Researcher: The target is a bacterial DUF4385 domain-containing protein.

Target sequence: MDKPSYLNFDKSKYAWKPDVDYRANPELYRVGKGEQGVLICEPYKGELVPLWRFKTPEIARESSQAIYKKFLAYLRQKDFVGADMARKFLQMGFTRARRYTNYKGGRKYDPKDKHQLEKGTGDPVKAESAQIFFDAWKKAEAKPAYARMKAEWKERYG

Starting minibinder: MIDLDKYDLDDIERATAELLLQVLEELLDEYESGGITRDEFIEEVIKKGTIILKGYVDIYEAEEQ

Modelled complex:
Amino acid sequence: MDKPSYLNFDKSKYAWKPDVDYRANPELYRVGKGEQGVLICEPYKGELVPLWRFKTPEIARESSQAIYKKFLAYLRQKDFVGADMARKFLQMGFTRARRYTNYKGGRKYDPKDKHQLEKGTGDPVKAESAQIFFDAWKKAEAKPAYARMKAEWKERYG
Amino acid sequence: MIDLDKYDLDDIERATAELLLQVLEELLDEYESGGITRDEFIEEVIKKGTIILKGYVDIYEAEEQ
């Protein structure tokens, strides 16, 4: 390899591209890992971000219910990309709220000197928000229609 | 090059950084091959970078809600 190491990042990690309409070009979408792709997969990000909140458990409950409703609507429309994006937002609600529970300000390390902050310094109210999203995320993952479409998508497109 | 392993980045922050690097690499390849001009390179970096960063900021701001 003649290129510097910083130019040899693993391109296969990020299949999603900016400036793509994934509703018009669903074949370009990949499930990937975790919540990968949520940043830029439009128009679905724009439809889901306004619903995504977890500051308090009441807010998280309303948010997760709204996103789960969108997930079911996408499934009914046979819009797998939308359904998978909604699932990713439910998963992200868990992972982001959980991180705030574990670390003050949601950061694992002090930004000035980079030593690891003490675990358990976070906001315990966010733990309930995280559980609310975890439950909704697992409920979405368990839907047989979603599971079938996800397996078919991975077989067809990778 | 930024050493992403030195920082405990969340999946979103890591994805943002890797998307920006991927865009830059692809556009540099086009510029070096003569496929785009200097001005076109700069314009495309700004355009695609703005999309990626707006995506991150949208999520970052939403999580404060």

Modeller: Every structure and outcome here comes from computed predictions of the interface, not from measurement.

Researcher: The first round changes binder A to Q at position 15, E to N at 25, E to L at 63 and E to R at 64. What happens?

Modeller: Predicted binding stays about level, so we keep the starting design as the parent. In the first helix, Q15 gains hydrogen bonds to target Y14 and the G37 backbone, while N25 leaves target F9. In the second, L63 still lies against target W52 and F54 but cannot pair with R96, and both 63 and 64 lose hydrogen bonds to target Y100. Gains and losses may cancel.

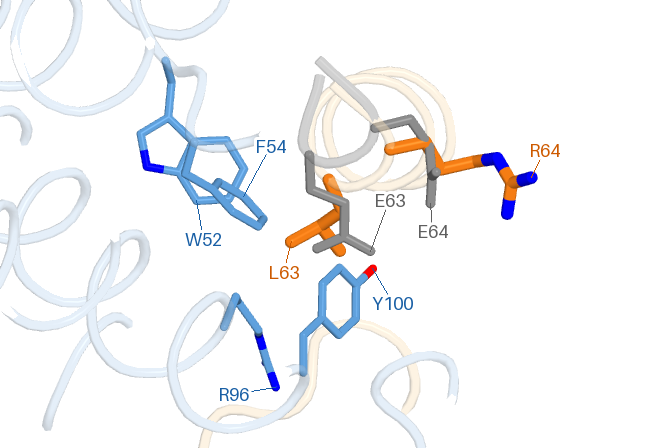
E to L at 63 and E to R at 64 near target W52, F54, R96 and Y100, with old side chains gray, new ones orange and target residues blue. Each close-up shows one of several predicted models, with close polar atoms joined by dashes; a bond that most other predictions lack is treated as absent in the text.

Researcher: What about A to V at position 62 and Q to A at 65?

Modeller: The modelled interaction gets weaker, with no reliable placement of the binder. In the parent, A62 rests on target W52, and the terminal Q65 touches target R53 and makes a backbone hydrogen bond with K55. Valine may crowd the tryptophan, or alanine may offer too little surface.

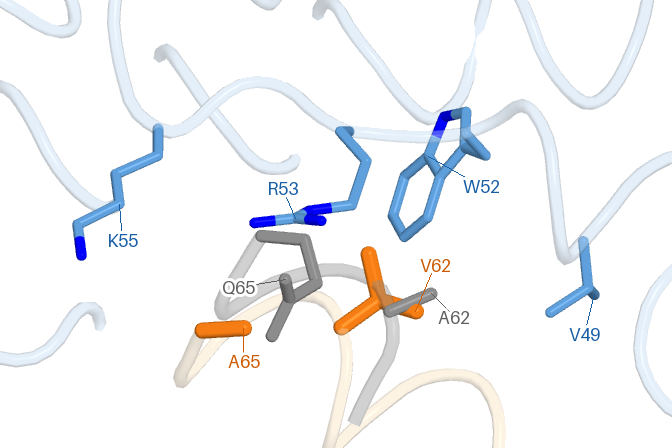
A to V at 62 and Q to A at 65, beside target W52, R53 and K55.

Researcher: And D to T at position 29 with G to Y at 55?

Modeller: That is predicted to impair binding, and the binder's position becomes uncertain. D29 has no lasting target contact, whereas G55, in the second helix, just grazes target L39 and K45. A ring may not fit there.

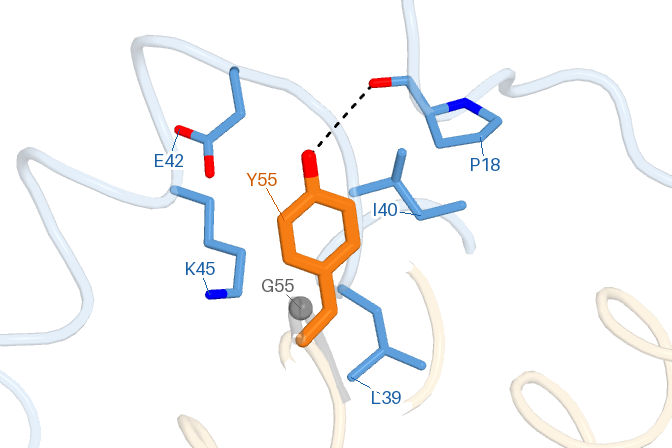
G to Y at 55, near target L39, I40 and K45.

Researcher: Next come G to M at position 55, Y to L at 56, I to R at 59 and Q to E at 65.

Modeller: The modelled interaction gets much weaker, and no dependable arrangement emerges. The parent's I59 sits against target L39, W52 and M92, a nonpolar patch that probably suits arginine poorly. The other changes, including added bulk at 55, could share responsibility.

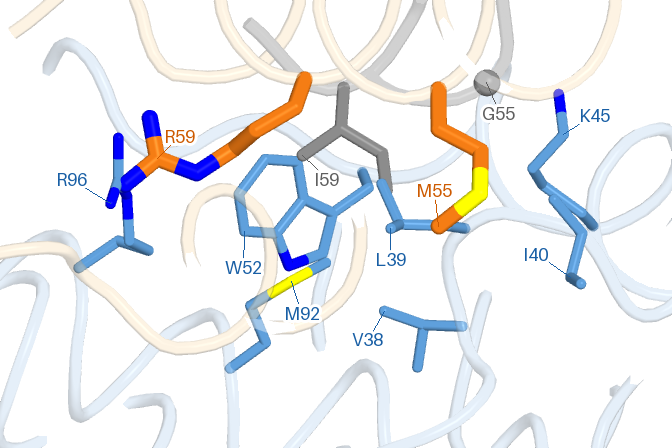
I to R at 59 and G to M at 55, overlaid on the parent's pose near target L39, K45, W52 and M92.

Researcher: How do D to N at position 29 and E to R at 32 fare?

Modeller: They are predicted to improve binding and are carried forward. Neither first-helix position holds a steady target contact before or after. The binder shifts, bringing its A15 and L19 against target Q36 while its D10 loses a salt bridge to target R96. Reduced negative charge might matter, but the contacts don't explain the gain.

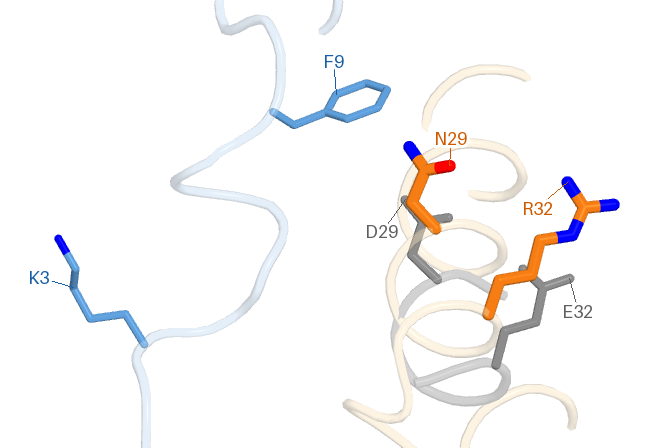
D to N at 29 and E to R at 32, with target K3 and F9.

Researcher: From that parent, E to M at position 18 and E to A at 25?

Modeller: The modelled interaction is essentially unchanged, so the parent stays. Position 18 trades a hydrogen bond with target Q36 for nonpolar contact with target Y14, and 25 gives up only a faint touch on target K13. The binder shifts and its D10 pairs with target R96 again, perhaps compensating.

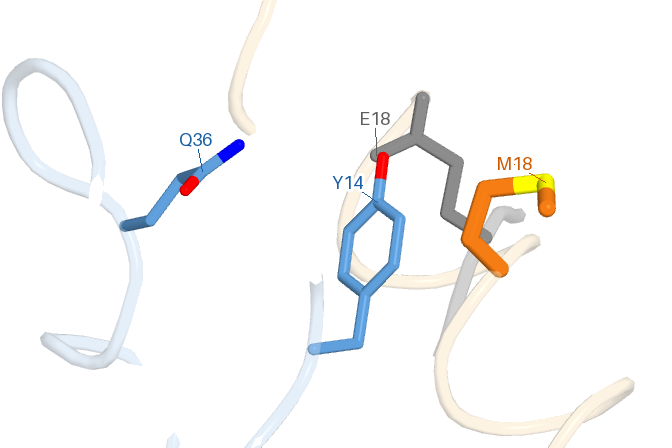
E to M at 18, beside target Y14 and Q36.

Researcher: What do Q to N at position 22 and E to Q at 64 do?

Modeller: The modelled interaction gets stronger, making this the new parent. In the first helix, the shorter N22 keeps contact with target Y14, adds F9 and hydrogen-bonds to K11. Q64 preserves the hydrogen bond to target Y100 without a charge. With a shift in pose, binder D10 and E13 form salt bridges to target R96 and R107. Either change could be responsible.

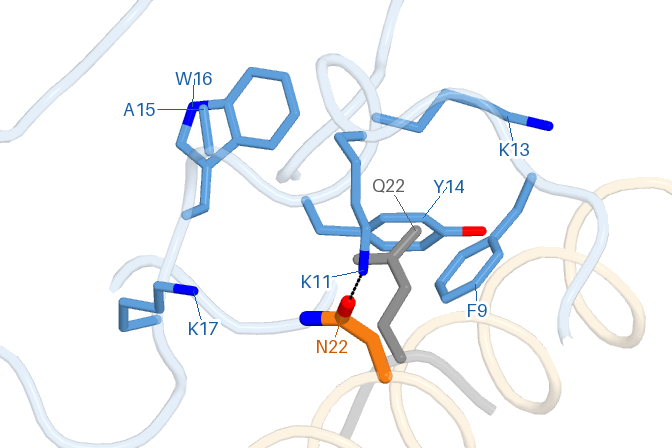
Q to N at 22, among target F9, K11 and Y14.

Researcher: Then I to V at position 59 and E to P at 63?

Modeller: This pair is predicted to impair binding. V59 keeps target L39 and W52 but exchanges F89 for V38. P63 gains backbone hydrogen bonds to target F54 and K55, yet loses the R96 salt bridge and Y100 hydrogen bond. Binder A62 also leaves target W52, so proline may be distorting the end of the helix.

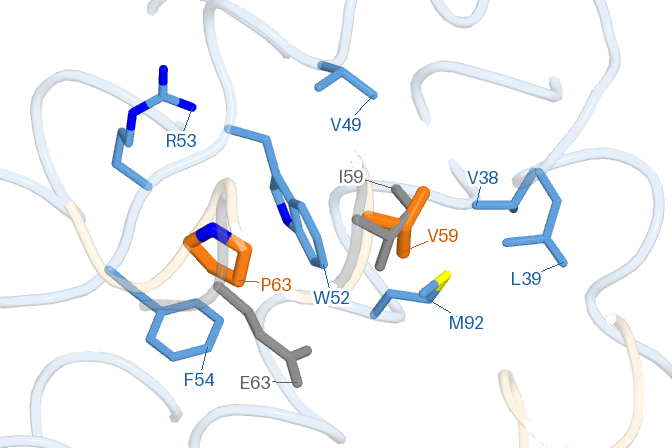
E to P at 63 and I to V at 59, near target V38, L39, W52 and F54.

Researcher: Now E to D at position 18, E to Q at 25, R to Q at 32 and I to F at 52.

Modeller: Predicted binding suffers greatly. The shorter D18 loses a salt bridge to target K13 and a hydrogen bond to Y14. Neutral Q25 lets go of target K11 and L7, and 32 remains out of contact. F52 adds target I40 to its P18 contact, but the binder shifts. Lost charge pairs and extra bulk are both plausible causes.

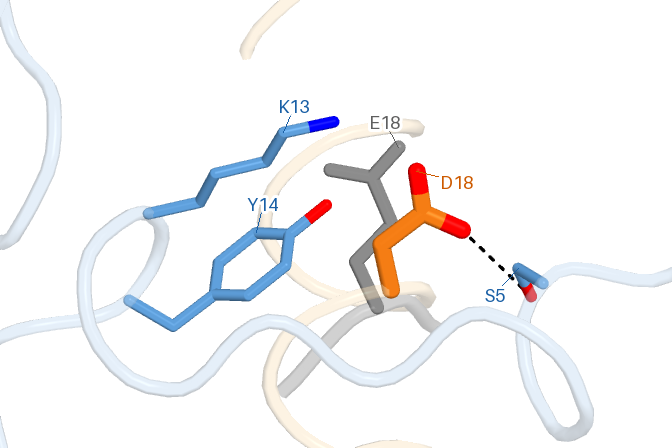
E to D at 18, beside target K13 and Y14.

Researcher: What of G to A at position 55 with I to V at 59?

Modeller: The modelled interaction weakens. A55 now presses on target L39, and V59 reaches target M92 instead of F89. The binder moves and its salt bridges rearrange. Even a methyl group may push the helix away, though the smaller valine could also be the cause.

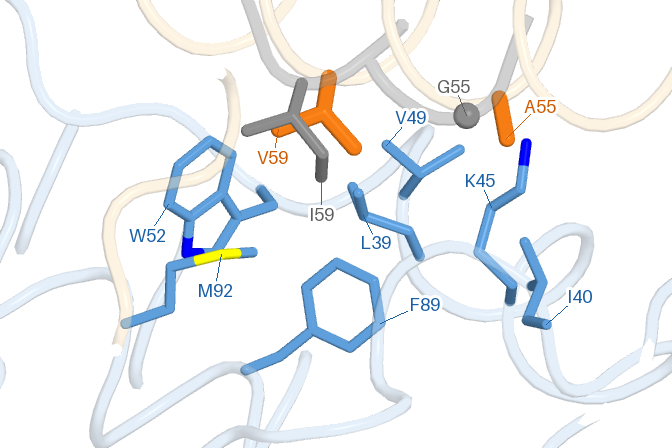
I to V at 59 and G to A at 55, near target L39, W52, F89 and M92.

Researcher: And N to L at position 22 plus K to Y at 48?

Modeller: Together they are predicted to impair binding. L22 stays on target F9 but leaves Y14 and cannot hydrogen-bond to K11. In the second helix, Y48 keeps target P18 and swaps D19 for L7 as the binder shifts. The extra hydrophobic surface seems a poor substitute for those polar partners.

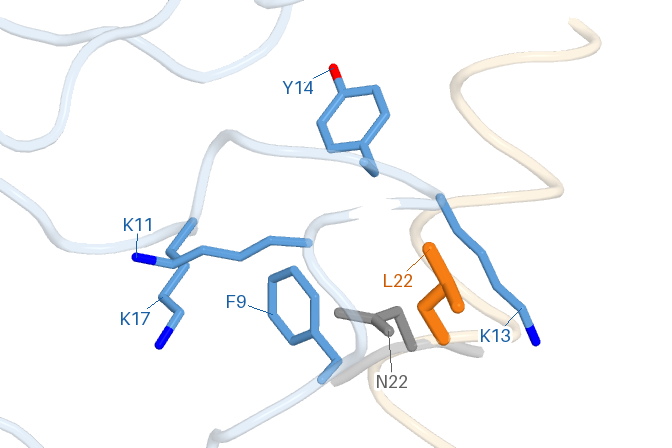
N to L at 22, among target F9, K11, K13 and Y14.

Researcher: Next are K to A at position 6, D to P at 11, E to R at 43 and Y to K at 60.

Modeller: These are predicted to improve binding, and all pass into the new parent. D11 pairs with target R96 but also lies near the like-charged target E35. P11 drops both interactions, and proline often suits the start of a helix. Positions 6 and 43 have no steady target contact, while K60 brings a positive charge near target R96. Relieved repulsion at 11 may help, but no change is isolated.

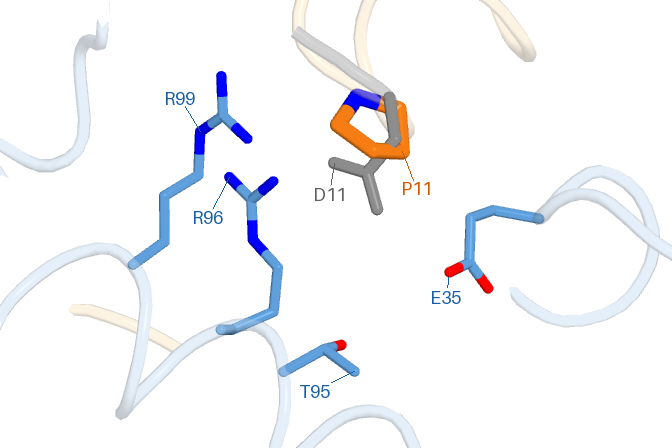
D to P at 11, near target E35, R96 and R99.

Researcher: On that design, A to E at position 15 and E to Y at 63?

Modeller: The modelled interaction becomes far weaker. Position 15 moves from target E35 and Q36 to Y14, L39 and the G37 backbone. Y63 lies against target F54, R96 and Y100 without glutamate's salt bridge or hydrogen bond. Glutamine and leucine were tolerated here in the first round, so the new charge at 15 or the ring at 63 may be the difficulty.

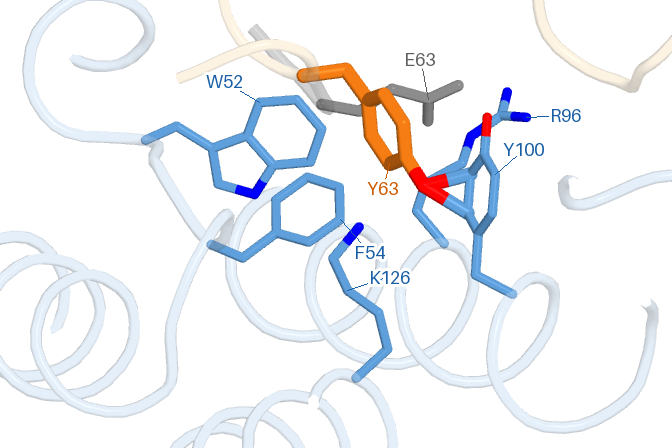
E to Y at 63, near target W52, F54, R96 and Y100.

Researcher: How about L to A at position 21, V to Y at 23, G to L at 55 and E to V at 63?

Modeller: They are predicted to impair binding severely, leaving no trustworthy pose. In the parent, L21 touches target L7, V23 touches P18 and E63 pairs with R96. All are disturbed at once, and 55 gains bulk, so the cause is unresolved.

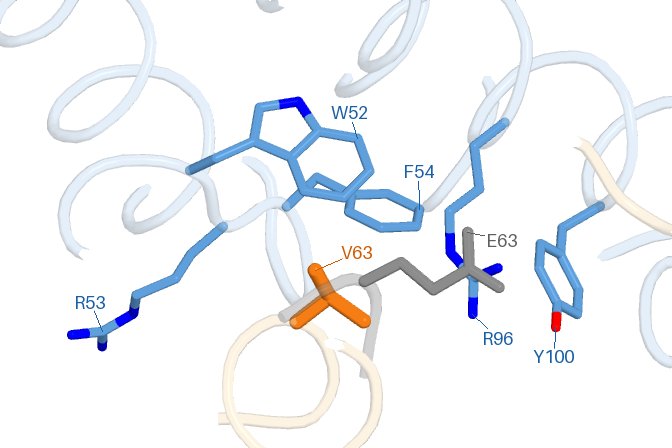
E to V at 63, near target W52, F54, R96 and Y100.

Researcher: What happens with A to K at position 15 and Q to D at 65?

Modeller: Predicted binding declines. D65 retains the contacts with target R53 and K55. K15 only brushes target E35 and L39, forming no salt bridge, and binder E18 and L19 lose target Q36. That points tentatively to lysine fitting poorly.

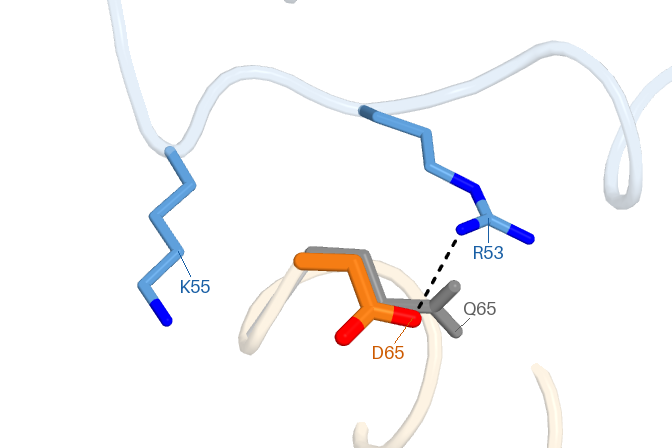
Q to D at 65, beside target R53 and K55.

Researcher: And G to Q at position 55 with A to Y at 62?

Modeller: The modelled interaction gets much weaker, and the binder cannot be placed reliably. Both changes enlarge small residues facing the target, at L39 and K45 for 55 and W52 for 62. Crowding is a reasonable inference.

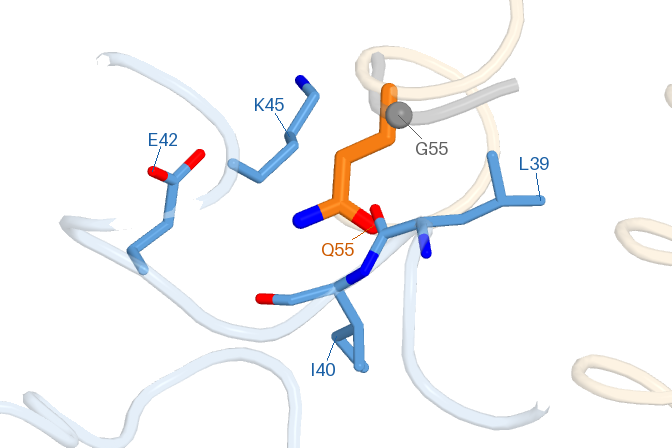
G to Q at 55, near target L39, I40 and K45.

Researcher: Then E to R at position 13 and G to A at 55?

Modeller: This is predicted to impair binding. Reversing the charge at 13 removes its salt bridge to target R107. A55 meets target K45, the binder shifts, and its I2 and D3 lose hydrogen bonds to target Y6 and N8. Both changes could contribute.

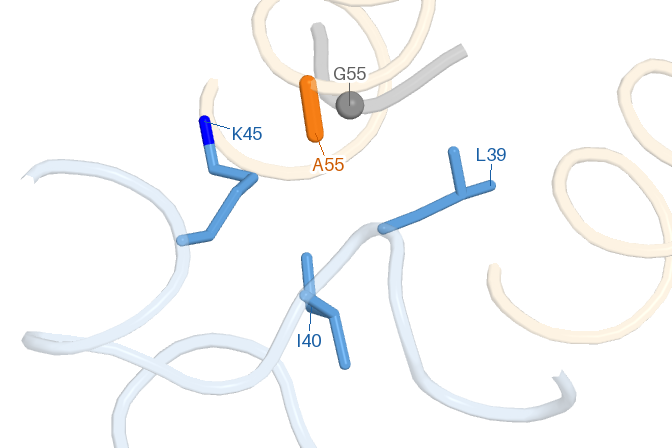
G to A at 55, near target L39, I40 and K45.

Researcher: What about I to K at position 2 and I to V at 59?

Modeller: The modelled interaction is weaker. In the binder's opening loop, I2 makes backbone hydrogen bonds with target Y6 and N8, whereas K2 scarcely reaches S5 and Y6. V59 trades target V38 and F89 for L39, W52 and M92. Each variant with valine here misses F89, which may matter.

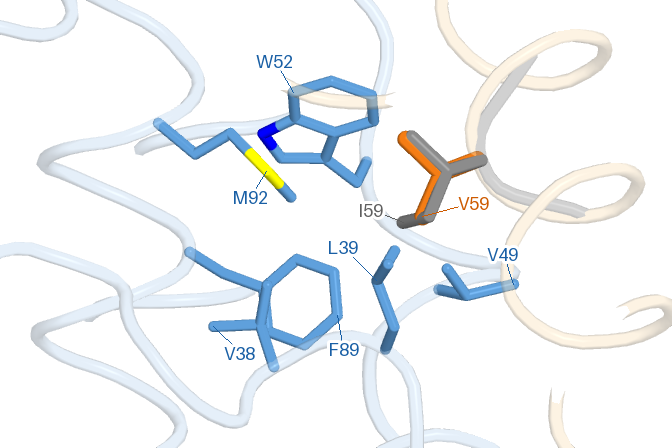
I to V at 59, among target V38, L39, W52, F89 and M92.

Researcher: Now I to F at position 12, I to F at 52, G to I at 55 and Q to D at 65.

Modeller: Predicted binding is greatly impaired, with no credible docking. The parent's I12 lies against target E35 and R96, and its I52 against P18. Two rings and a branched side chain at 55 may overfill the interface.

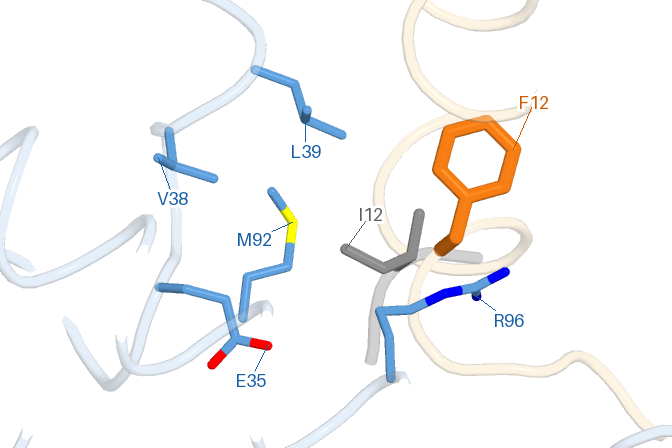
I to F at 12, near target E35, L39 and R96.

Researcher: Which design comes out best?

Modeller: The parent from round twelve, whose modelled interaction is far stronger than the start's. It carries A6, P11, N22, N29, R32, R43, K60 and Q64.

Its sequence is: MIDLDAYDLDPIERATAELLLNVLEELLNEYRSGGITRDEFIREVIKKGTIILKGYVDIKEAEQQ

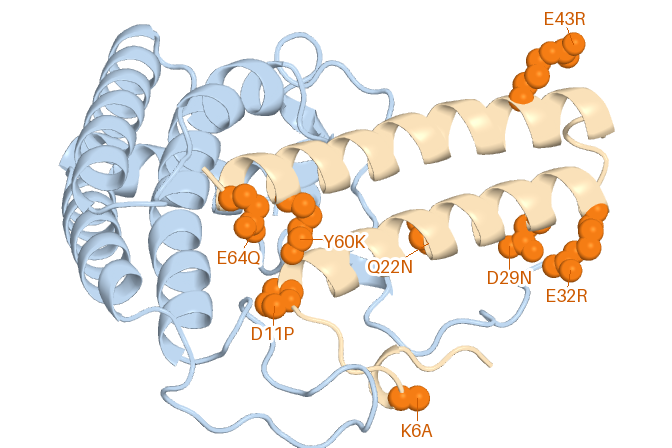
The final complex, with the target pale blue, the binder pale orange and side chains that differ from the start as orange spheres.

Researcher: What does this target want from a binder?

Modeller: The predictions favor compact nonpolar contacts with polar partners around them, although every round combines changes, so single-position preferences are inferences. Binder L19 lies on target L39 and I40, V23, I51 and I52 on P18, I59 on V38 and F89, and A62 on W52.

Acidic side chains suit binder positions 10 and 63, facing target R96, and 13, facing R107. Binder E18 and N22 hydrogen-bond to target Y14 and K11 respectively, and Q64 to Y100, though 18, 63 and 64 tolerate some replacements. Backbone hydrogen bonds from binder I2 and Q65 hold the two ends.

Keep glycine at 55, since every variant replacing it has weaker predicted binding. The predictions also discourage enlarging 62, shortening or charging 59, placing a charge at 15, and putting phenylalanine at 52.